Interviewer: A tryptophan on a strand, with leucines and acidic residues nearby, marks this site on an element excision factor XisI family protein from Thiotrichales. The binder is a nanobody, numbered sequentially along its chain.

The target, possibly one domain of the protein, is: METSIVFYQRCIKQILNEYALLQTAQLTTELVFDDERGHYLVLWLGWNGHKRIHECAIHIDIINDKIVIQWNDTEELLEDSLLSLGVPKEHIIIGTIPPLLSASSHENNQTYSRAA

The starting nanobody is: QVQLVESGGGLVQAGDSLRLSCAASGRTISDLVMAWFRQAPGKEREFVAAINLDGDRTYYADSVRGRFTISKDNAKNTVNLRMNSLKSEDTAIYYCAANVLPSILRLLDPERVDYWGQGTQVTVSS

This is the structural model for those sequences.
């Protein structure tokens, strides 16, 4: 039986490898995996005309045997994906949501949905 | 360099339908996330609808969900907004918006939009 940290690393890498298939004419998606320090990043790299694109799309850390979603500027449902792979909910920390949810933020989260 | 030009606005009666179009030049819309915003007199510009790169995911403000449909036409390089069951509250200038980064979340913030159109007026009379 693998350790929890090795299992979490595998889950994170699976999710981020699937996301990294996204590419456009202007944009490359690059992965940075640091197992030693528990840092897992997806970067958008490229050019918009003369403007350099260098942006963090996703940043996940493993801290104290928990998965911390530090940043998610994508529409990927990272928490749901981790839950579906078997990560316990109490071991997933959402670092991108402030402690206070405003009515406007809650309304925006409720008013936007994907149509398939 | 991307330019966006909206068309199709006008004066209609409540209950009517209208179709807006946004023609993009300088870049293929398959490489852009795109959105419609609107601004009523005396109000701030507000999000209406968005569509991702491939066109298979769409997003709507609650006020228009079920009545408006956003779509892409890659052959014409346009994004369209079909507006059904129009209400007087839909009266506004409608703006086309586009971003290079594939993030709908960034499009929701008008200050993070890469490209804006000039706008087209929609007026709904009772």
């Amino acid at each position: 039986m693998e350790t929890s940290i090795v299992f979490y690393q595998r889950c994170i890498k699976q999710i981020l490898n699937e996301y990294a298939l996204l590419q456009t004419a202007q944009l490359t998606t690059e992965l940075v995996f640091d197992d030693e320090r528990g840092h897992y990043l997806v970067l958008w790299l490229g050019w918009n005309g003369h403007k350099r694109i260098h942006e963090c799309a996703i940043h996940i850390d493993i801290i104290n045997d928990k998965i911390v979603i530090q940043w998610n500027d994508t529409e990927e449902l990272l928490e749901d994906s981790l839950l579906s792979l078997g990560v316990p909910k109490e071991h997933i920390i959402i670092g991108t949501i402030p402690p206070l949810l405003s009515a406007s933020s809650h309304e925006n989260n409720q008013t936007y949905s994907r149509a398939a | 360099q991307v330019q966006l030009v909206e068309s199709g606005g006008g004066l209609v009666q409540a209950g009517d339908s209208l179709r807006l179009s946004c023609a993009a030049s300088g870049r293929t819309i398959s490489d852009l996330v795109m959105a419609w915003f609107r601004q009523a007199p005396g109000k701030e510009r507000e999000f209406v609808a968005a569509i991702n790169l491939d066109g298979d995911r769409t997003y709507y403000a609650d006020s228009v969900r079920g009545r408006f449909t956003i779509s892409k036409d890659n052959a014409k390089n346009t994004v369209n907004l079909r507006m059904n069951s129009l209400k007087s509250e839909d009266t506004a200038i409608y703006y086309c918006a586009a971003n290079v980064l594939p993030s709908i979340l960034r499009l929701l913030d008008p200050e993070r939009v890469d490209y804006w159109g000039q706008g087209t007026q929609v007026t709904v009379s009772s």

How are variants judged?

Designer: Every structure is a prediction, and every shift in binding is computed from it rather than measured. Each variant is compared with the reference, the best design so far, and its changes carry forward only if it ranks better.

Interviewer: What happens with D31N in CDR1 and Y59T in CDR2?

Designer: Predicted affinity decreases. Binder Asn31 still rests against target Thr24 and adds a hydrogen bond to the backbone of Ala25 next to it. But binder Thr59 loses the tyrosine's packing against target Glu75, Ser113 and Arg114, and binder Arg57 loses its salt bridge to target Glu76. Either change could be responsible.

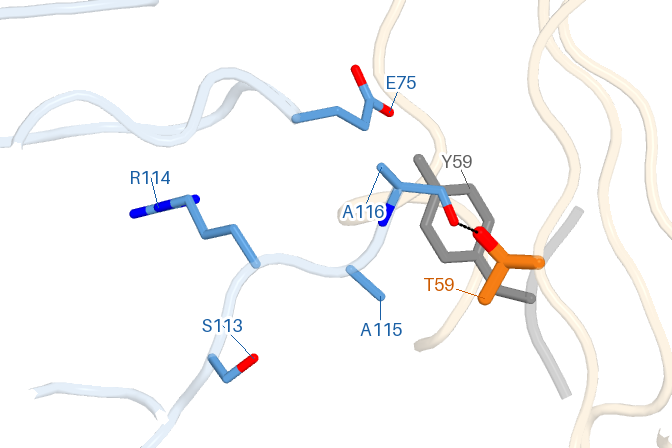
Y59T is shown with the old side chain gray, the new one orange, and target residues including Glu75, Ser113 and Arg114 blue. In every panel, a dashed line is a polar contact in that particular model; the description keeps to bonds found in a majority of the models.

Interviewer: And D31T alone?

Designer: It ranks worse. The threonine lies against target Gln26 instead of Thr24. Binder Arg27 also loses its hydrogen bond to target Asn48, and binder Pro102 leaves target Leu22 and Leu27, suggesting that a small CDR1 change can unsettle CDR3.

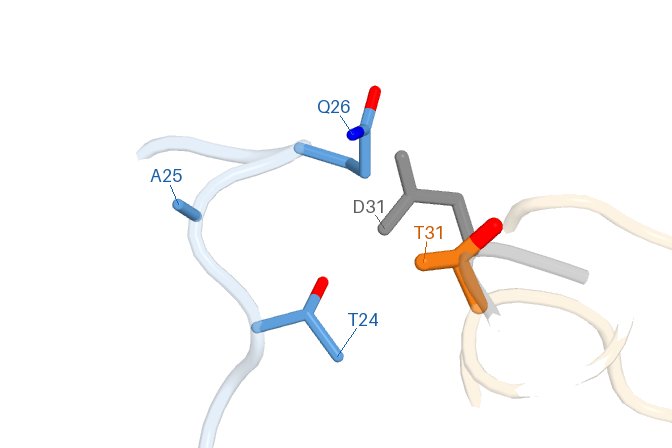
D31T is shown beside target Thr24, Ala25 and Gln26.

Interviewer: What about the smaller serine, D31S?

Designer: Computed binding goes down. Serine also trades target Thr24 for Gln26, while binder Arg27 loses its contacts and binder Arg57 its salt bridge. Serine is unbranched, so threonine's branching is unlikely to be the whole problem.

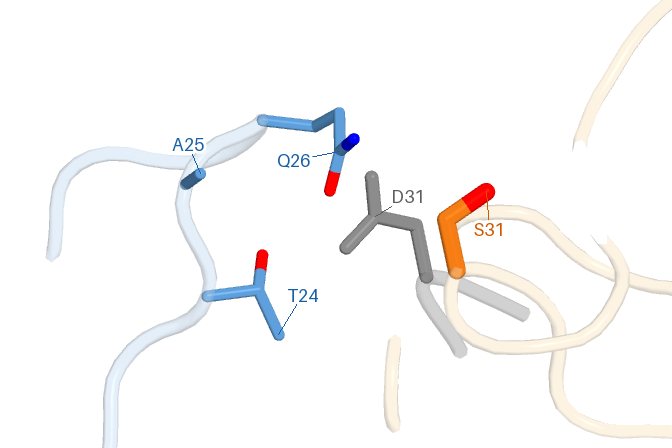
D31S appears with target Thr24, Ala25 and Gln26.

Interviewer: How does Y59W fare?

Designer: Predicted affinity is about the same, so the reference stays. Tryptophan covers target Glu75, Ser113 and Arg114 just as tyrosine does, and its larger ring finds no new partner.

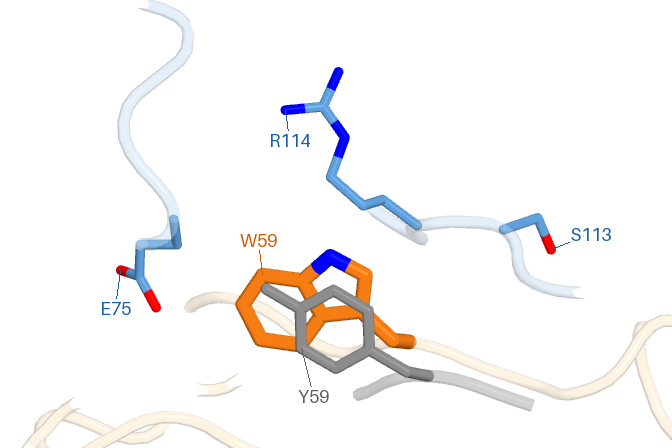
Y59W is drawn with target Glu75, Ser113 and Arg114.

Interviewer: And Y59F?

Designer: It ranks about level. The nanobody shifts, phenylalanine keeps only target Glu75, and binder Thr58 loses a backbone hydrogen bond to target Ala115. Binder Arg57 also moves away from the like-charged target Arg114. Relieved repulsion may offset the losses, or contacts with the target's tail may be worth little.

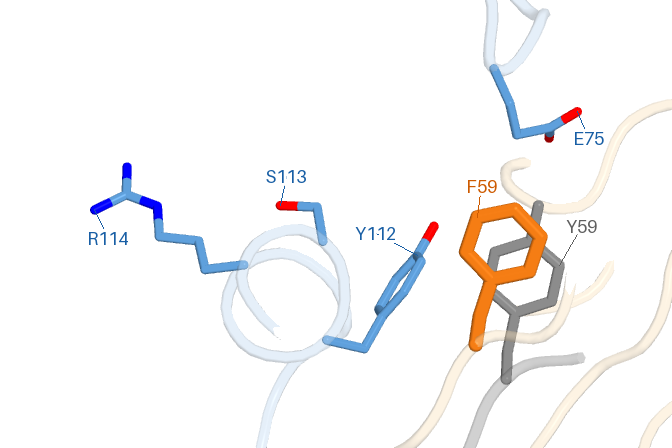
Y59F appears beside target Glu75, Tyr112, Ser113 and Arg114.

Interviewer: What does D31Y do?

Designer: The modelled interaction gets weaker. Aspartate sits against target Thr24, but with tyrosine the complex cannot be placed reliably, so there are no new contacts to explain the result.

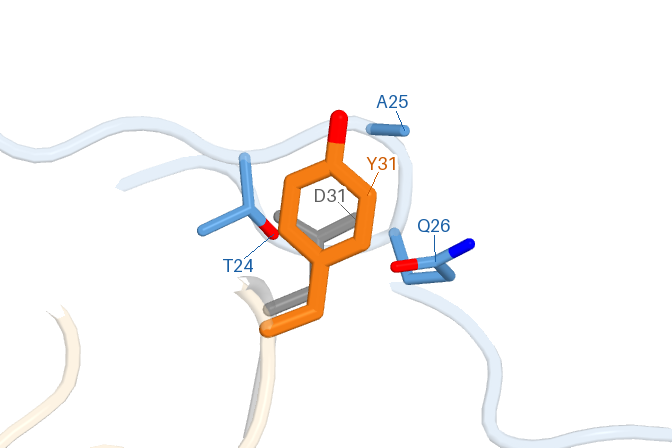
D31Y is shown with target Thr24, Ala25 and Gln26.

Interviewer: Suppose D31E is paired with L108F in CDR3?

Designer: That variant ranks worse. Binder Glu31 only grazes target Ala25 and Gln26 instead of resting on Thr24, and binder Phe108 loses the leucine's contact with target Tyr112. New bonds from binder Asn52 and Arg57 to target Glu75 apparently do not compensate. The two changes' effects cannot be separated.

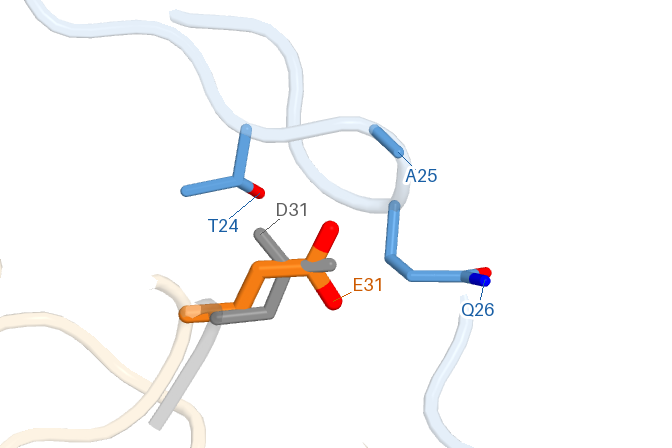
D31E is drawn near target Thr24, Ala25 and Gln26.

Interviewer: And L108M by itself?

Designer: Predicted affinity increases, and this becomes the reference. Unlike leucine, methionine has no lasting contact with target Tyr112 or any other target residue, and framework Phe47 of the binder leaves that tyrosine too. The contacts don't explain the gain.

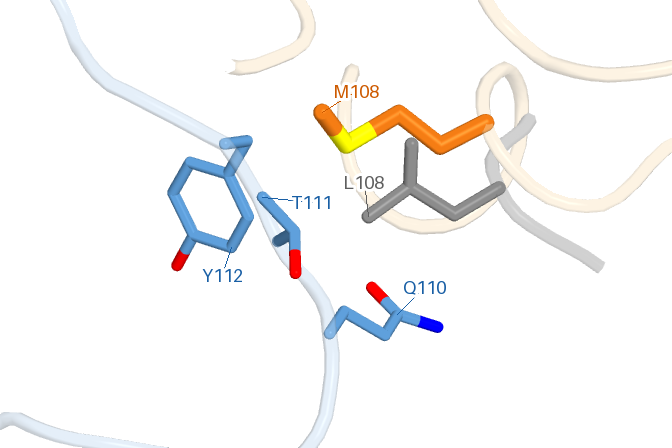
L108M appears with target Gln110, Thr111 and Tyr112.

Interviewer: What about V100L with S103T, both in CDR3?

Designer: Computed binding goes down. Binder Val100 touches target Gln26 and Asn48 in the reference, whereas leucine keeps only Asn48. Binder Thr103 retains serine's contacts with target Trp44 and the Asp73 backbone, and gains a hydrogen bond to Glu75, but loses the packing and the other hydrogen bond with Asp73. Either larger side chain may fit less well.

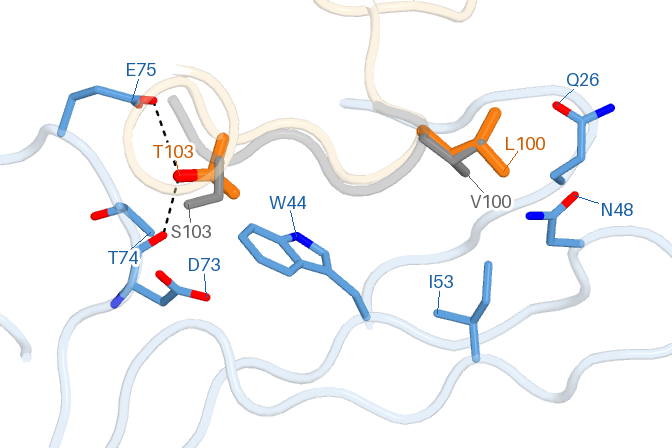
S103T and V100L are shown among target Gln26, Trp44, Asn48, Asp73 and Glu75.

Interviewer: How does D31L compare?

Designer: Predicted affinity decreases. Leucine moves from target Thr24 to Gln26, binder Arg57 loses its salt bridge, and binder Val100 leaves target Asn48. Aspartate's shape and charge together may help seat CDR1.

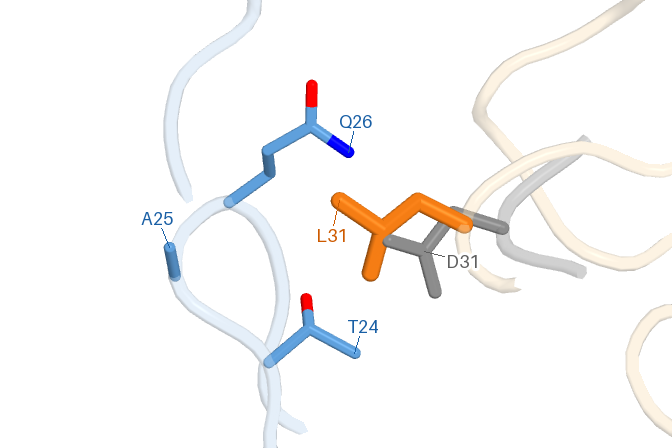
D31L is drawn beside target Thr24, Ala25 and Gln26.

Interviewer: What comes of reversing a CDR3 charge with D114R?

Designer: It ranks far worse. Binder Asp114 only brushes target Asn48, and the arginine variant has no dependable predicted arrangement. So slight a contact hardly explains the drop; perhaps the aspartate supports the shape of its own loop.

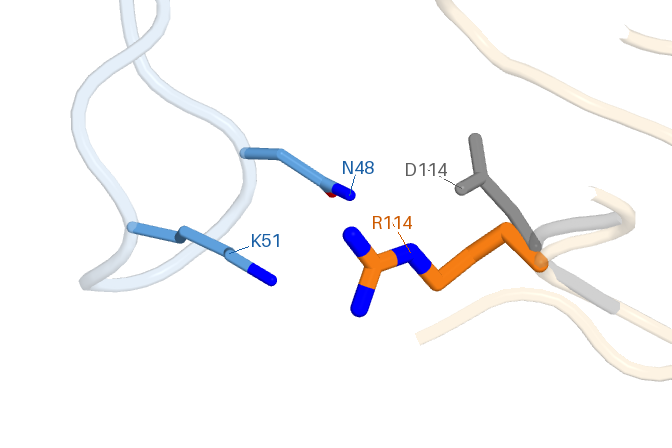
D114R appears with target Asn48 and Lys51.

Interviewer: And S103D?

Designer: The modelled interaction gets much weaker. Binder Ser103 nestles against target Trp44 and hydrogen-bonds to target Asp73. The new complex is too uncertain to read, but a carboxylate there would plausibly repel that acid and be costly to bury.

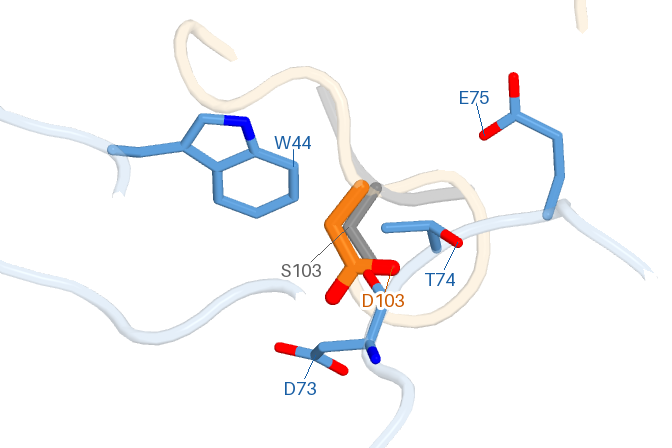
S103D is shown with target Trp44, Asp73, Thr74 and Glu75.

Interviewer: What about R27N in CDR1 together with S103Y?

Designer: Computed binding goes down sharply. Binder Tyr103 touches target Trp44 and Asp73 without serine's hydrogen bonds. Binder Asn27 hydrogen-bonds to target Gln26 but lacks arginine's link to Asn48. The nanobody repositions, gaining bonds to the backbones of target Ala25 and Glu75 while binder Leu53 leaves target Leu22. Crowding by the ring is plausible, though neither change is isolated.

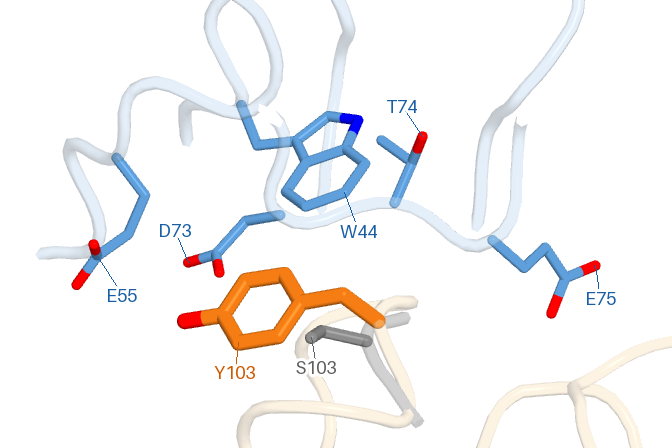
S103Y is drawn among target Trp44, Glu55, Asp73 and Glu75.

Interviewer: How do M34S in CDR1 and L105K in CDR3 fare?

Designer: The modelled interaction gets stronger, and both enter the reference. Binder Leu105 leans on target Tyr112 beforehand. Lysine instead hydrogen-bonds to the backbones of target Asn72 and Thr74, lies along Asp73 and Thr74, and bonds through its own backbone to target Glu75. An amine suits the carbonyls of this acidic loop, which may outweigh the loss of binder Arg57's salt bridge. Binder position 34 has no consistent target contact either way, but could contribute indirectly.

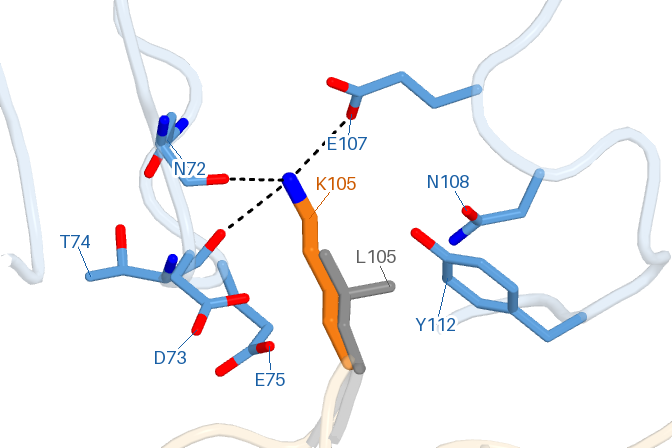
L105K appears with target Asn72, Asp73, Thr74, Glu75 and Tyr112.

Interviewer: And R27Y?

Designer: Predicted affinity increases, making this the reference. Tyrosine preserves arginine's packing against target Gln26 and its hydrogen bond to Asn48, and adds one to the backbone of target Gly49. A rigid ring tipped with a hydroxyl seems well suited to spanning these residues.

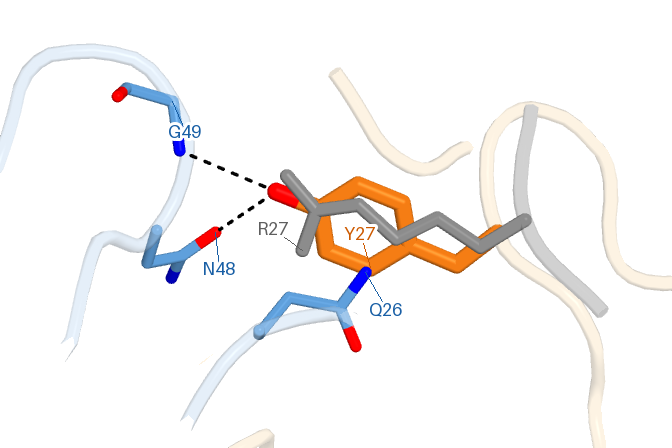
R27Y is shown beside target Gln26, Asn48 and Gly49.

Interviewer: What does Y27N do?

Designer: It ranks worse. Asparagine hydrogen-bonds to target Gln26 but gives up Asn48 and Gly49, probably because it is too short. A new bond from binder Asp31 to the target Ala25 backbone does not appear to make up for that.

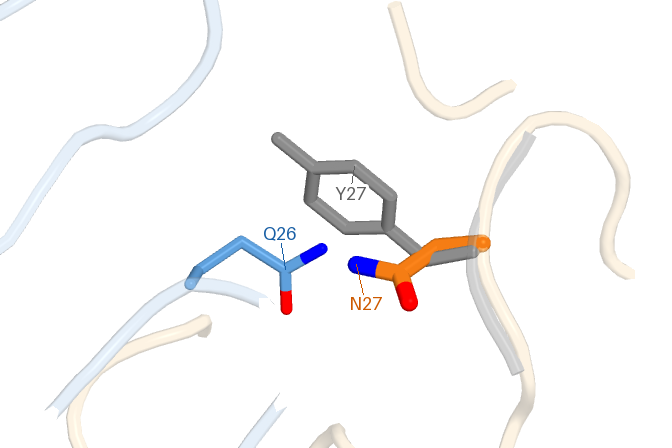
Y27N is shown near target Gln26, with the old binder laid onto the new pose.

Interviewer: And Y27R with V100I?

Designer: Computed binding goes down. Binder Arg27 keeps target Gln26 and Asn48 but loses Gly49. Binder Ile100 keeps target Asn48 but loses Gln26, although binder Leu101 gains contact with target Leu27. Undoing the tyrosine could account for the decline, so isoleucine's own effect is unclear.

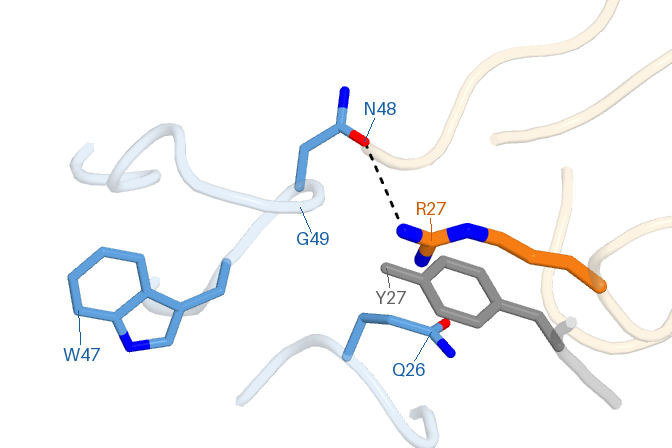
Y27R is drawn with target Gln26, Trp47, Asn48 and Gly49.

Interviewer: Which design is best overall?

Designer: The one carrying R27Y, M34S, L105K and L108M. It ranks far better than the start, and its interface is predicted with confidence.

Its sequence is: QVQLVESGGGLVQAGDSLRLSCAASGYTISDLVSAWFRQAPGKEREFVAAINLDGDRTYYADSVRGRFTISKDNAKNTVNLRMNSLKSEDTAIYYCAANVLPSIKRLMDPERVDYWGQGTQVTVSS

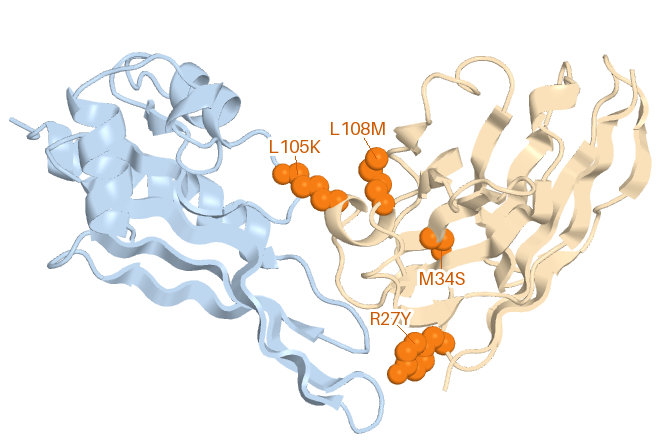
The whole final complex is shown with the target pale blue, the binder pale orange and side chains that differ from the start as orange spheres.

Interviewer: So what does this target want from a binder?

Designer: The predictions favor a CDR3 that combines hydrophobic packing with positive charge. Binder Leu101 and Pro102 cover target Trp44, the proline also meeting target Leu22 and Leu27, while a small, neutral Ser103 bonds to the target Asp73 backbone. Binder Arg106 pairs with target Glu55 and Asp73, binder Arg112 with Asp73, and binder Lys105, introduced alongside Ser34, engages the backbone of that acidic loop.

Around this core, they favor a tyrosine at binder position 27 reaching target Asn48 and Gly49, an aspartate at 31 against target Thr24, and a valine at 100, though its alternatives appear only in paired changes. Binder position 59 accepts tyrosine, phenylalanine or tryptophan, and binder Met108 is preferred for unclear reasons. They argue against replacing binder Asp31, putting an acid or probably a bulky group at binder position 103, and assuming positive charge helps everywhere, since arginine at binder position 114 sharply lowers predicted affinity.